Reading an antibody interface on a carrier domain, one design at a time

The target is a carrier domain-containing protein from the Terrabacteria group: MYEEKIKKDLYKILCNVYSSSDKIKNISPDTDFKKEGMDSIMFVELIIEIENHFKIDFPYEKMTLKQAGSIKAICEIISSLKYCKETAND

The binder is an antibody Fv, each chain numbered sequentially and marked H: or L:, with this starting sequence: VH: QVQLQESGPGLVEPSGTLSLTCAVSGGSISSNYDWTWVRQTPGTGLEWIGEIFQFTPPTYNPSLKSRVTISVDKSKNQFSLKLSSVIAADTAAYYCARDDVKYFAIDYWGQGTLVTVSS VL: DIQMTQSPSSLSASVGDRVSITCRASQNIDNDFNWYQQKPGKAPKLLINAFAPSISGVPSRVSGSGSGTDFTLTISSLQSEDFATYYCQQDGAYPLTFGQGTKVEIK

This is the structural model for those sequences.
């Protein structure tokens, strides 16, 4: 399942961004990152790590904590980009 | 620096339970990595058994899901594999391994331990 | 499950030869793949990862290419230490799966 693997990878990325395994204990797929202490600097780091790991260009219009503020929201974005690409996969 | 070492019985009777432990040294089991079991046979090659990430339930290969349990013992800095109801096809070299967040690839492997299912 | 099919299953080559090993995924895995090298009696060793332009201890004569479903490992000038079995692996979907292996033998 692509979705389950993407979610697992996001948890690993979040551990790096939060620099604390204790903080991610309270994070489920629906958890709002902003309410778990994610600021704008951390969010930029998250997006950079996502782009590097998944080899995608994260959609600019969704690059906000409102649109991409949970694992579930990001997973849906990544799944669409990786497996429904509009441009050549290079 | 990080080193992984498998241990456990090398011989298991059919219908028994294969039980292995992986000791982690030079790093913490609670760190941001997947702790993984992989097995290898000449007939089936390399087969991913499953993995565990500290806060989430283990993820298992569906082919083994009903018979496999992966768990962590934080106090001993170890993780383990149990495979129940073993058959001859479970005879394999078993590796514990670490999946690195930076590369999202298995960067450290144990040396492997052969487990034979034989009466 | 995503099946990874390597070709060839084995090959014989001489030092200095250029060799190529292919791996085909049964479904699109984008760039979610790795190559491993395994020598007899040893655990596999990570050789190529999509996110690491170089892996420590891996010579520049070893390179990987491809994306989507077709992937190639190339050794431009085979050396004695390159005689081993090579495995591709996808990490885009559970369960993680490996190719059946390609044994590179001395001619």
């Amino acid at each position: 399942m692509y979705e389950e693997k993407i979610k697992k990878d996001l948890y690993k990325i979040l551990c790096n961004v939060y620099s604390s395994s204790d903080k991610i204990k309270n994070i489920s797929p629906d958890t709002d990152f902003k309410k778990e202490g994610m600021d704008s600097i951390m969010f930029v780091e998250l997006i950079i790590e996502i782009e590097n790991h998944f080899k995608i260009d994260f959609p600019y219009e969704k690059m906000t904590l409102k649109q991409a503020g949970s694992i579930k929201a990001i997973c849906e974005i990544i799944s669409s980009l990786k497996y429904c690409k509009e441009t050549a996969n290079d | 620096q990080v080193q992984l070492q498998e241990s456990g019985p090398g011989l298991v009777e059919p219908s028994g339970t294969l039980s292995l432990t992986c000791a982690v040294s030079g790093g913490s089991i609670s760190s941001n990595y997947d702790w993984t079991w992989v097995r290898q046979t000449p007939g089936t090659g390399l087969e991913w058994i499953g993995e565990i990430f500290q806060f989430t339930p283990p993820t298992y290969n569906p082919s083994l899901k009903s018979r496999v349990t992966i768990s962590v013992d934080k106090s001993k800095n170890q993780f383990s594999l149990k495979l129940s109801s073993v058959i001859a096809a479970d005879t394999a070299a078993y590796y514990c391994a670490r999946d690195d967040v930076k590369y999202f690839a298995i960067d450290y492997w144990g040396q492997g331990t052969l487990v034979t299912v034989s009466s | 499950d995503i099946q990874m099919t390597q070709s060839p299953s084995s090959l014989s080559a001489s030092v200095g030869d250029r060799v190529s090993i292919t791996c085909r995924a049964s479904q699109n895995i984008d760039n979610d793949f790795n190559w491993y090298q395994q020598k007899p009696g040893k655990a596999p060793k990570l050789l190529i990862n999509a996110f690491a332009p170089s892996i420590s201890g891996v010579p520049s004569r070893v390179s990987g290419s491809g994306s989507g479903t077709d992937f190639t490992l190339t050794i431009s000038s085979l050396q004695s230490e390159d005689f081993a079995t090579y495995y591709c692996q996808q990490d885009g979907a559970y369960p993680l799966t490996f190719g059946q292996g390609t044994k590179v033998e001395i001619k």

All structures and outcomes here were computed, not measured: each effect came from comparing the interfaces a model predicted before and after a change.

The first design carried H:S30N in CDR-H1. The predicted effect was about neutral, so the starting sequence stayed the running best. S30 had only grazed the target's S21, and N30 found no lasting partner. Swapping one small polar side chain for another at the rim probably had little to act on, although H:F53 also lost its contact with the target's Y11.

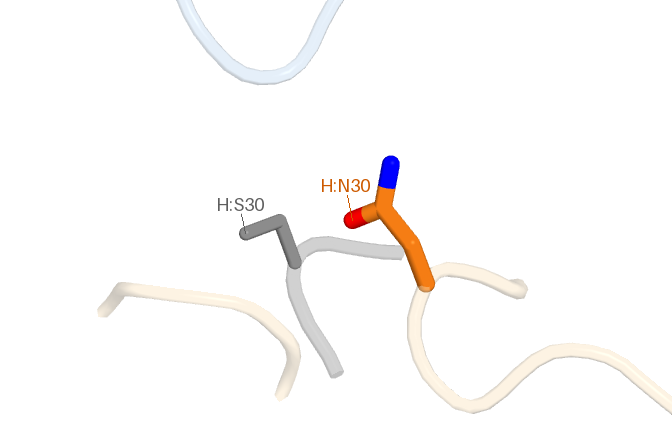
Close-up of H:S30N, old side chain in gray and new one in orange; target residues would be blue, but none is close enough to be drawn. In every panel, a dashed line is a polar contact in that particular model; some don't hold up in repeat predictions, and the text doesn't count them.

The next design carried L:Y94D in CDR-L3. The modelled interface deteriorated sharply, and the mutation was dropped. Y94 had lain against the target's E4, K5 and K8, while D94 could not be placed with confidence, so its contacts cannot be read. A likely reason is that the short acid, despite its charge suiting the lysines, could not replace the broad aromatic surface.

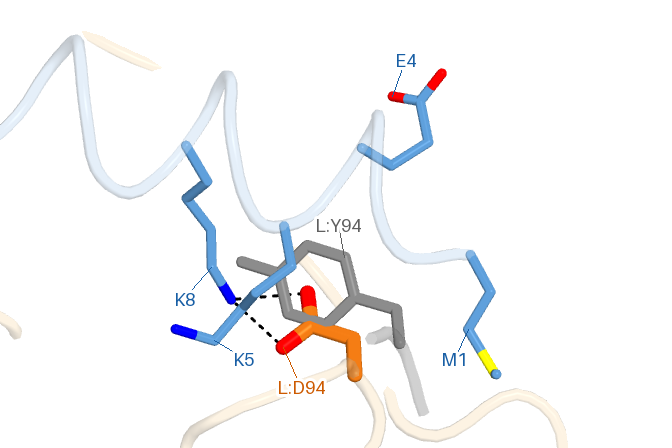
Close-up of L:Y94D with the target's M1, E4, K5 and K8.

L:D30S, in CDR-L1, was tried next. It came out ahead in the prediction and became the running best. D30 had formed a salt bridge with the target's K82; S30 gave that up but touched both K82 and Y83. Elsewhere, H:E51 gained a salt bridge with the target's K12. L:D32 already offered K82 a negative charge, so a second acid may have added little, but the contacts do not fully explain the gain.

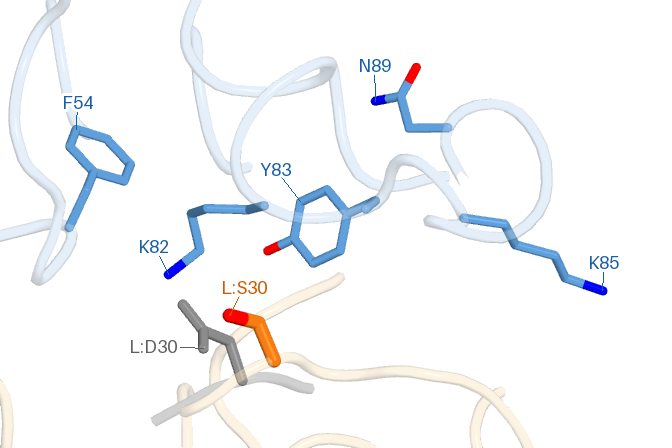
Close-up of L:D30S with the target's F54, K82, Y83, K85 and N89.

The following design combined L:S30D + L:N31E + L:Y94Q. The calculation strongly disfavored it, and S30, N31 and Y94 were all kept. N31 had hydrogen-bonded to the target's K55 through its backbone and also to K82, while Y94 covered E4, K5 and K8. None of the three new side chains was placed confidently. Loss of the aromatic ring at 94 may have contributed, but the mutations cannot be separated.

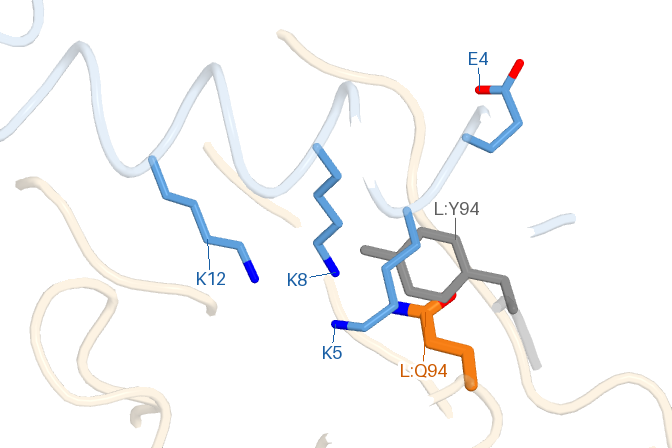
Close-up of L:Y94Q with the target's E4, K5, K8 and K12.

Then came H:F53Y + H:F55E, both in CDR-H2, with L:A93P in CDR-L3. This design fell far behind in the prediction, leaving the running best unchanged. Y53 kept the target's K12 but lost Y11 and C15; E55 lost even the slight touch F55 had made on S21. P93 still met M1 and Y2, and L:D91 gained a salt bridge with K5. Less hydrophobic surface in CDR-H2 is a plausible cause, though the share of each mutation is unknown.

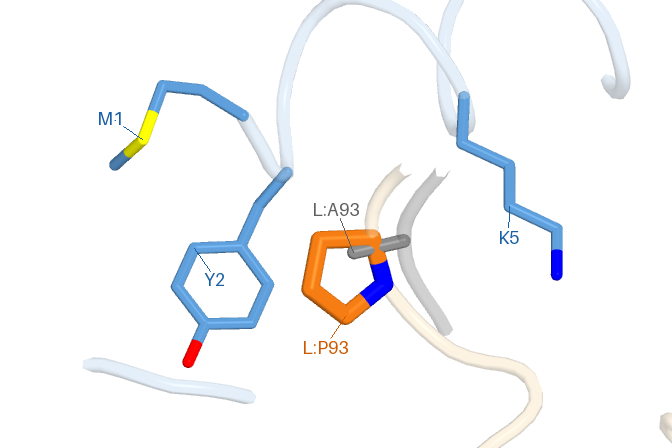
Close-up of L:A93P with the target's M1, Y2 and K5.

H:N32S + H:F104I + L:N28M touched three loops at once: CDR-H1, CDR-H3 and CDR-L1. Together they were predicted to destabilize the complex, and none was kept. N32 had hydrogen-bonded to the backbone of the target's K12; S32 turned to N16 instead. I104 held H53 but lost K55. M28 kept the hydrogen bond to Y2, which comes from the binder's backbone. The smaller, non-aromatic side chain at 104 may have cost contact area, but no single mutation can be blamed.

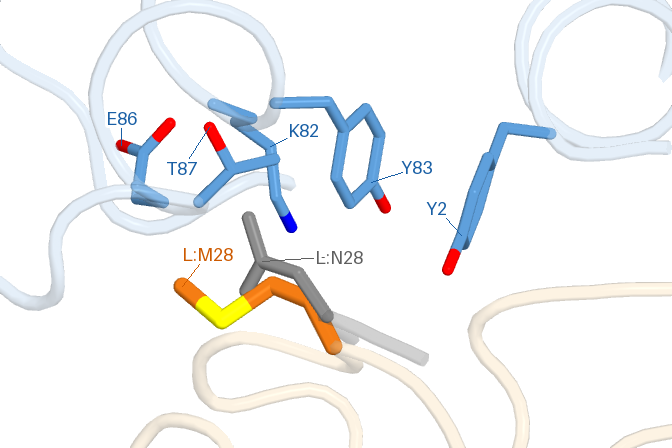
Close-up of L:N28M with the target's Y2, K82, Y83, E86 and T87.

The next pair was L:S30D + L:Y94H. The predicted effect was strongly negative, and S30 and Y94 remained. D30 recovered the salt bridge with the target's K82, but lost S30's contact with Y83. H94 reached only K5, where Y94 had also covered E4 and K8. The regained charge pair evidently did not offset the rest, and the smaller ring at 94 may be part of the reason.

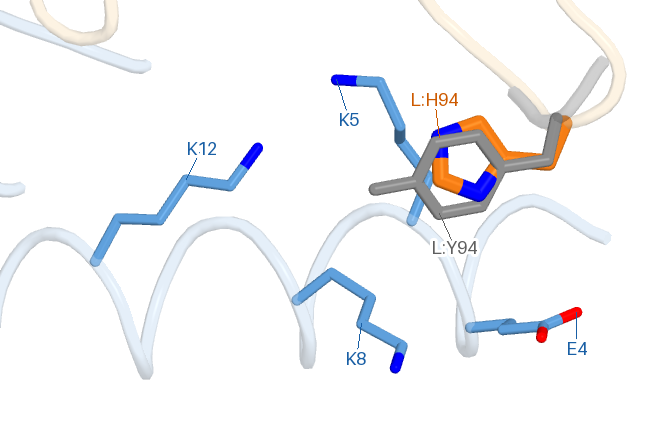
Close-up of L:Y94H with the target's E4, K5, K8 and K12.

H:Y33V followed, in CDR-H1. The calculation neither favored nor disfavored it, so Y33 stayed. Neither side chain had a steady contact with the target, which fits the flat result. Nearby, H:E51 moved its salt bridge from the target's K12 to K8, and H:D34 gained one with K8. These acids perhaps found either lysine equally acceptable.

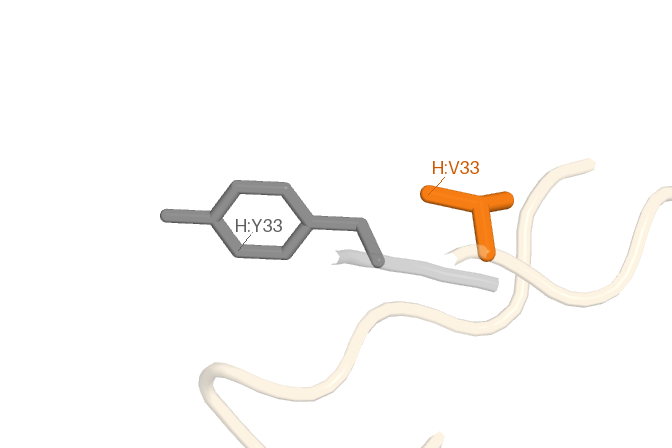
Close-up of H:Y33V; no target residue is close enough to be drawn.

The design after that joined H:F104Y to L:A93V + L:L96N. The modelled interface deteriorated badly, and all three mutations were discarded. F104 had rested on the target's H53 and K55, A93 on M1 and Y2, and L96 only lightly on K5. None of the replacements had a trustworthy position. Adding polar groups at two hydrophobic sites may have hurt, but the contacts cannot show which change mattered.

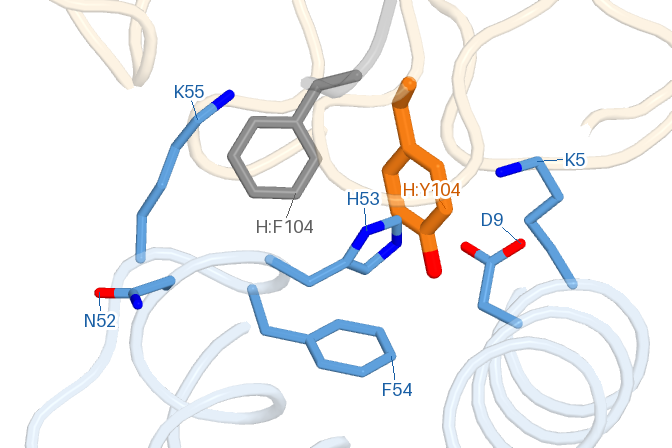
Close-up of H:F104Y, laid onto the earlier design's pose, with the target's K5, D9, N52, H53, F54 and K55.

L:Q27M was tested alone in CDR-L1. It ended level with the running best in the prediction, and Q27 was retained. Q27 had touched the target's M1 and hydrogen-bonded to Y2; M27 gave up the hydrogen bond but lay against both residues. Hydrophobic contact probably made up for the lost polar one.

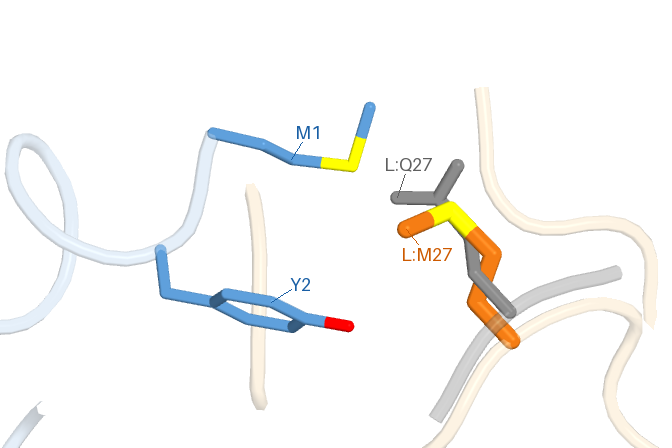
Close-up of L:Q27M with the target's M1 and Y2.

Next, H:D34V + H:Y103T + L:G92S were introduced together. They were predicted to stabilize the complex, and all three were carried forward with L:D30S. V34 kept its contact with the target's K12 but lost D34's salt bridge. T103 only brushed H53. S92 gained contact with Y2 and Y83 and a hydrogen bond to Y83, all beyond the reach of a glycine, which has no side chain. That may have helped, but the three were not tested apart.

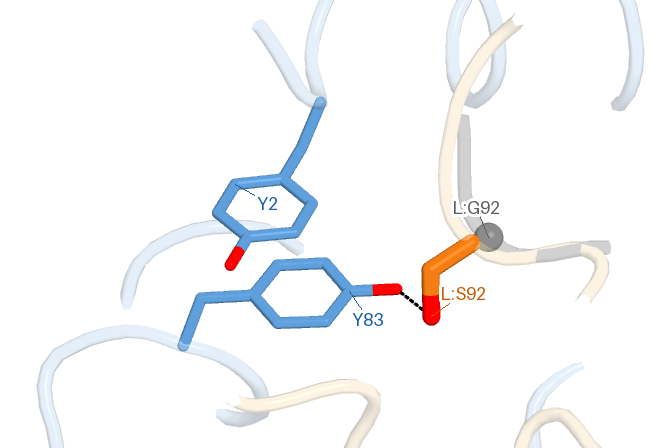
Close-up of L:G92S with the target's Y2 and Y83.

To that sequence were added H:Q54E + H:F104L + H:D107A. The calculation favored the combination, which became the running best. E54 came near the target's K25, a lysine of opposite charge, though only lightly. L104 kept D9 and H53 and added K12, while position 107 had no steady contact before or after. H:F55 also gained C15 and S21. Better charge matching at 54 is one possible contributor; the gain cannot be assigned to any one mutation.

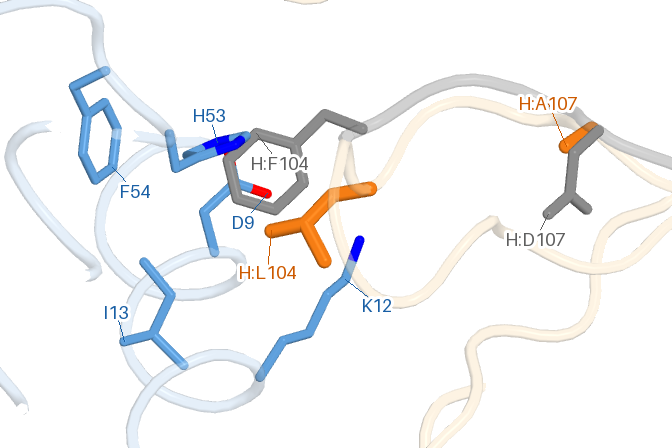
Close-up of H:F104L and H:D107A with the target's D9, K12, I13, H53 and F54.

H:T59P + H:L104F came next, the second restoring the original phenylalanine. The modelled interface improved again, and both mutations were kept. P59 lost the hydrogen bond T59 had made to the target's K8. F104 retained D9, K12 and H53 and added I13, while L:D91 gained a salt bridge with K5. The larger aromatic side chain may have filled the site more fully, but P59 changed at the same time.

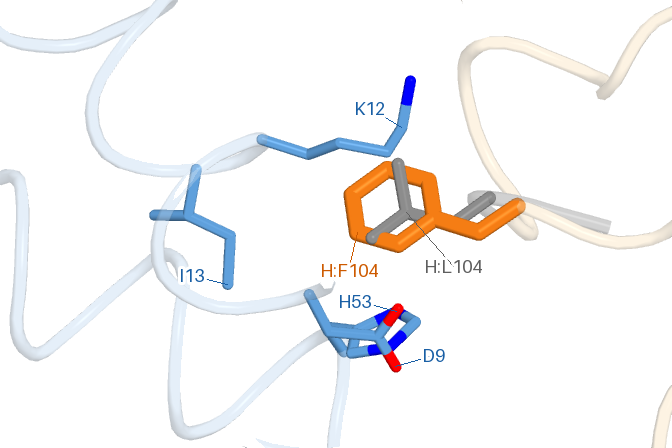
Close-up of H:L104F with the target's D9, K12, I13 and H53.

The next design held H:F55L + H:F104I + L:S92D. It came out far behind in the prediction, so F55, F104 and S92 stayed. L55 lost the target's C15 and S21 but kept Y11, I24 and K25; I104 lost I13. D92 formed a salt bridge with K82 and kept the hydrogen bond to Y83, yet no longer lay against Y2 and Y83. Lost hydrophobic surface at 55 and 104 may explain part of the drop.

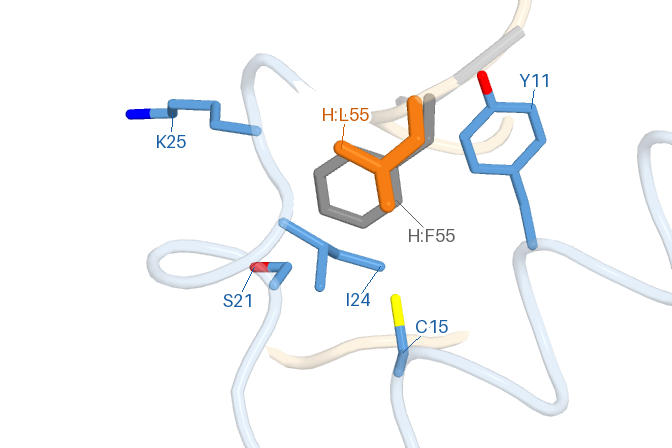
Close-up of H:F55L with the target's Y11, C15, S21, I24 and K25.

L:A50D + L:Y94E paired a CDR-L2 position with the familiar one in CDR-L3. The predicted effect was negative, and neither was adopted. D50 brushed the target's K55 just as A50 had. E94 held K5 but lost E4, and L:D91 lost its salt bridge with K5. Again an acid near lysines did not make up for the missing aromatic ring, although A50D may have contributed.

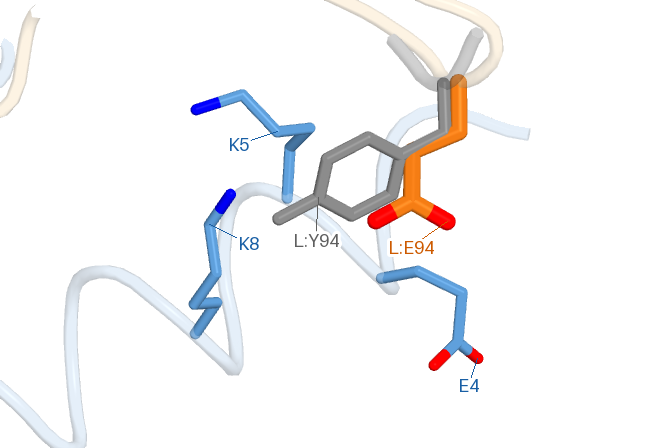
Close-up of L:Y94E with the target's E4, K5 and K8.

H:N32I was then tried alone. The prediction showed essentially no change, and N32 was kept. I32 preserved both the contact with the target's C15 and the hydrogen bond to K12. That bond comes from the binder's backbone, which probably explains why the side chain could change so freely.

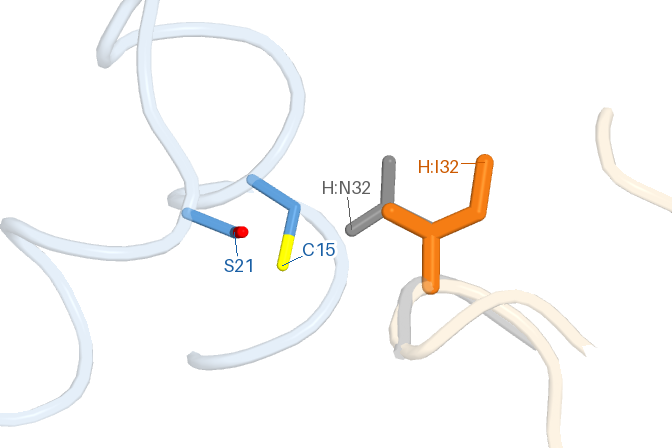
Close-up of H:N32I with the target's C15 and S21.

The best design overall was therefore the one completed by H:T59P + H:L104F, predicted to be far better than the start. It differs from it by H:D34V + H:Q54E + H:T59P + H:Y103T + H:D107A + L:D30S + L:G92S: VH: QVQLQESGPGLVEPSGTLSLTCAVSGGSISSNYVWTWVRQTPGTGLEWIGEIFEFTPPPYNPSLKSRVTISVDKSKNQFSLKLSSVIAADTAAYYCARDDVKTFAIAYWGQGTLVTVSS VL: DIQMTQSPSSLSASVGDRVSITCRASQNISNDFNWYQQKPGKAPKLLINAFAPSISGVPSRVSGSGSGTDFTLTISSLQSEDFATYYCQQDSAYPLTFGQGTKVEIK

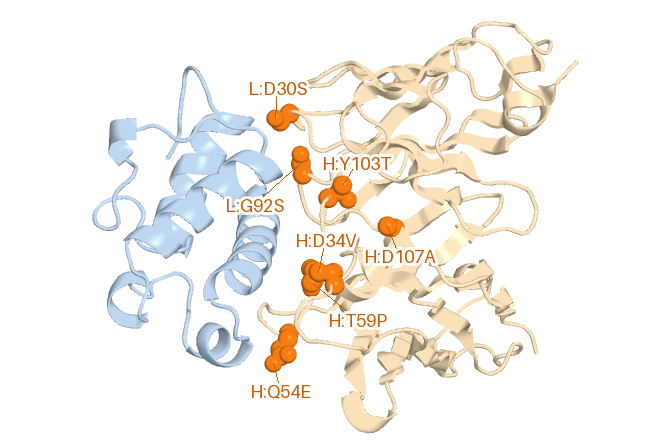
The whole final complex, target in pale blue and binder in pale orange, with the side chains that differ from the start as orange spheres.

What the predictions favor for this target is hydrophobic, largely aromatic contact framed by well-placed acids. L:Y94 gives the most consistent lesson: D alone, and Q, H or E in combinations, all lost ground, so a tyrosine against the target's E4 and K5 is worth keeping. H:F55 spans Y11, C15, S21, I24 and K25, and H:F104 covers D9, K12, I13 and H53. Large hydrophobic side chains look best there, though every test at these sites was combined with others, and leucine at 104 did appear in one improved design.

The target's lysines suit acids at particular positions: H:E51 with K8, H:E54 with K25, H:D99 with K12, L:D32 with K82 and L:D91 with K5. More acid is not automatically better. At L:30, serine was favored over aspartate when tested alone, even though a salt bridge was lost. At L:92, a small polar serine meets Y2 and Y83, while aspartate appeared only in a much weaker combination. H:S30, H:Y33, H:N32 and L:Q27 each tolerated a single mutation with little predicted effect. The main things to avoid are shrinking or charging the aromatic sites, and trading broad contact for one more charge pair.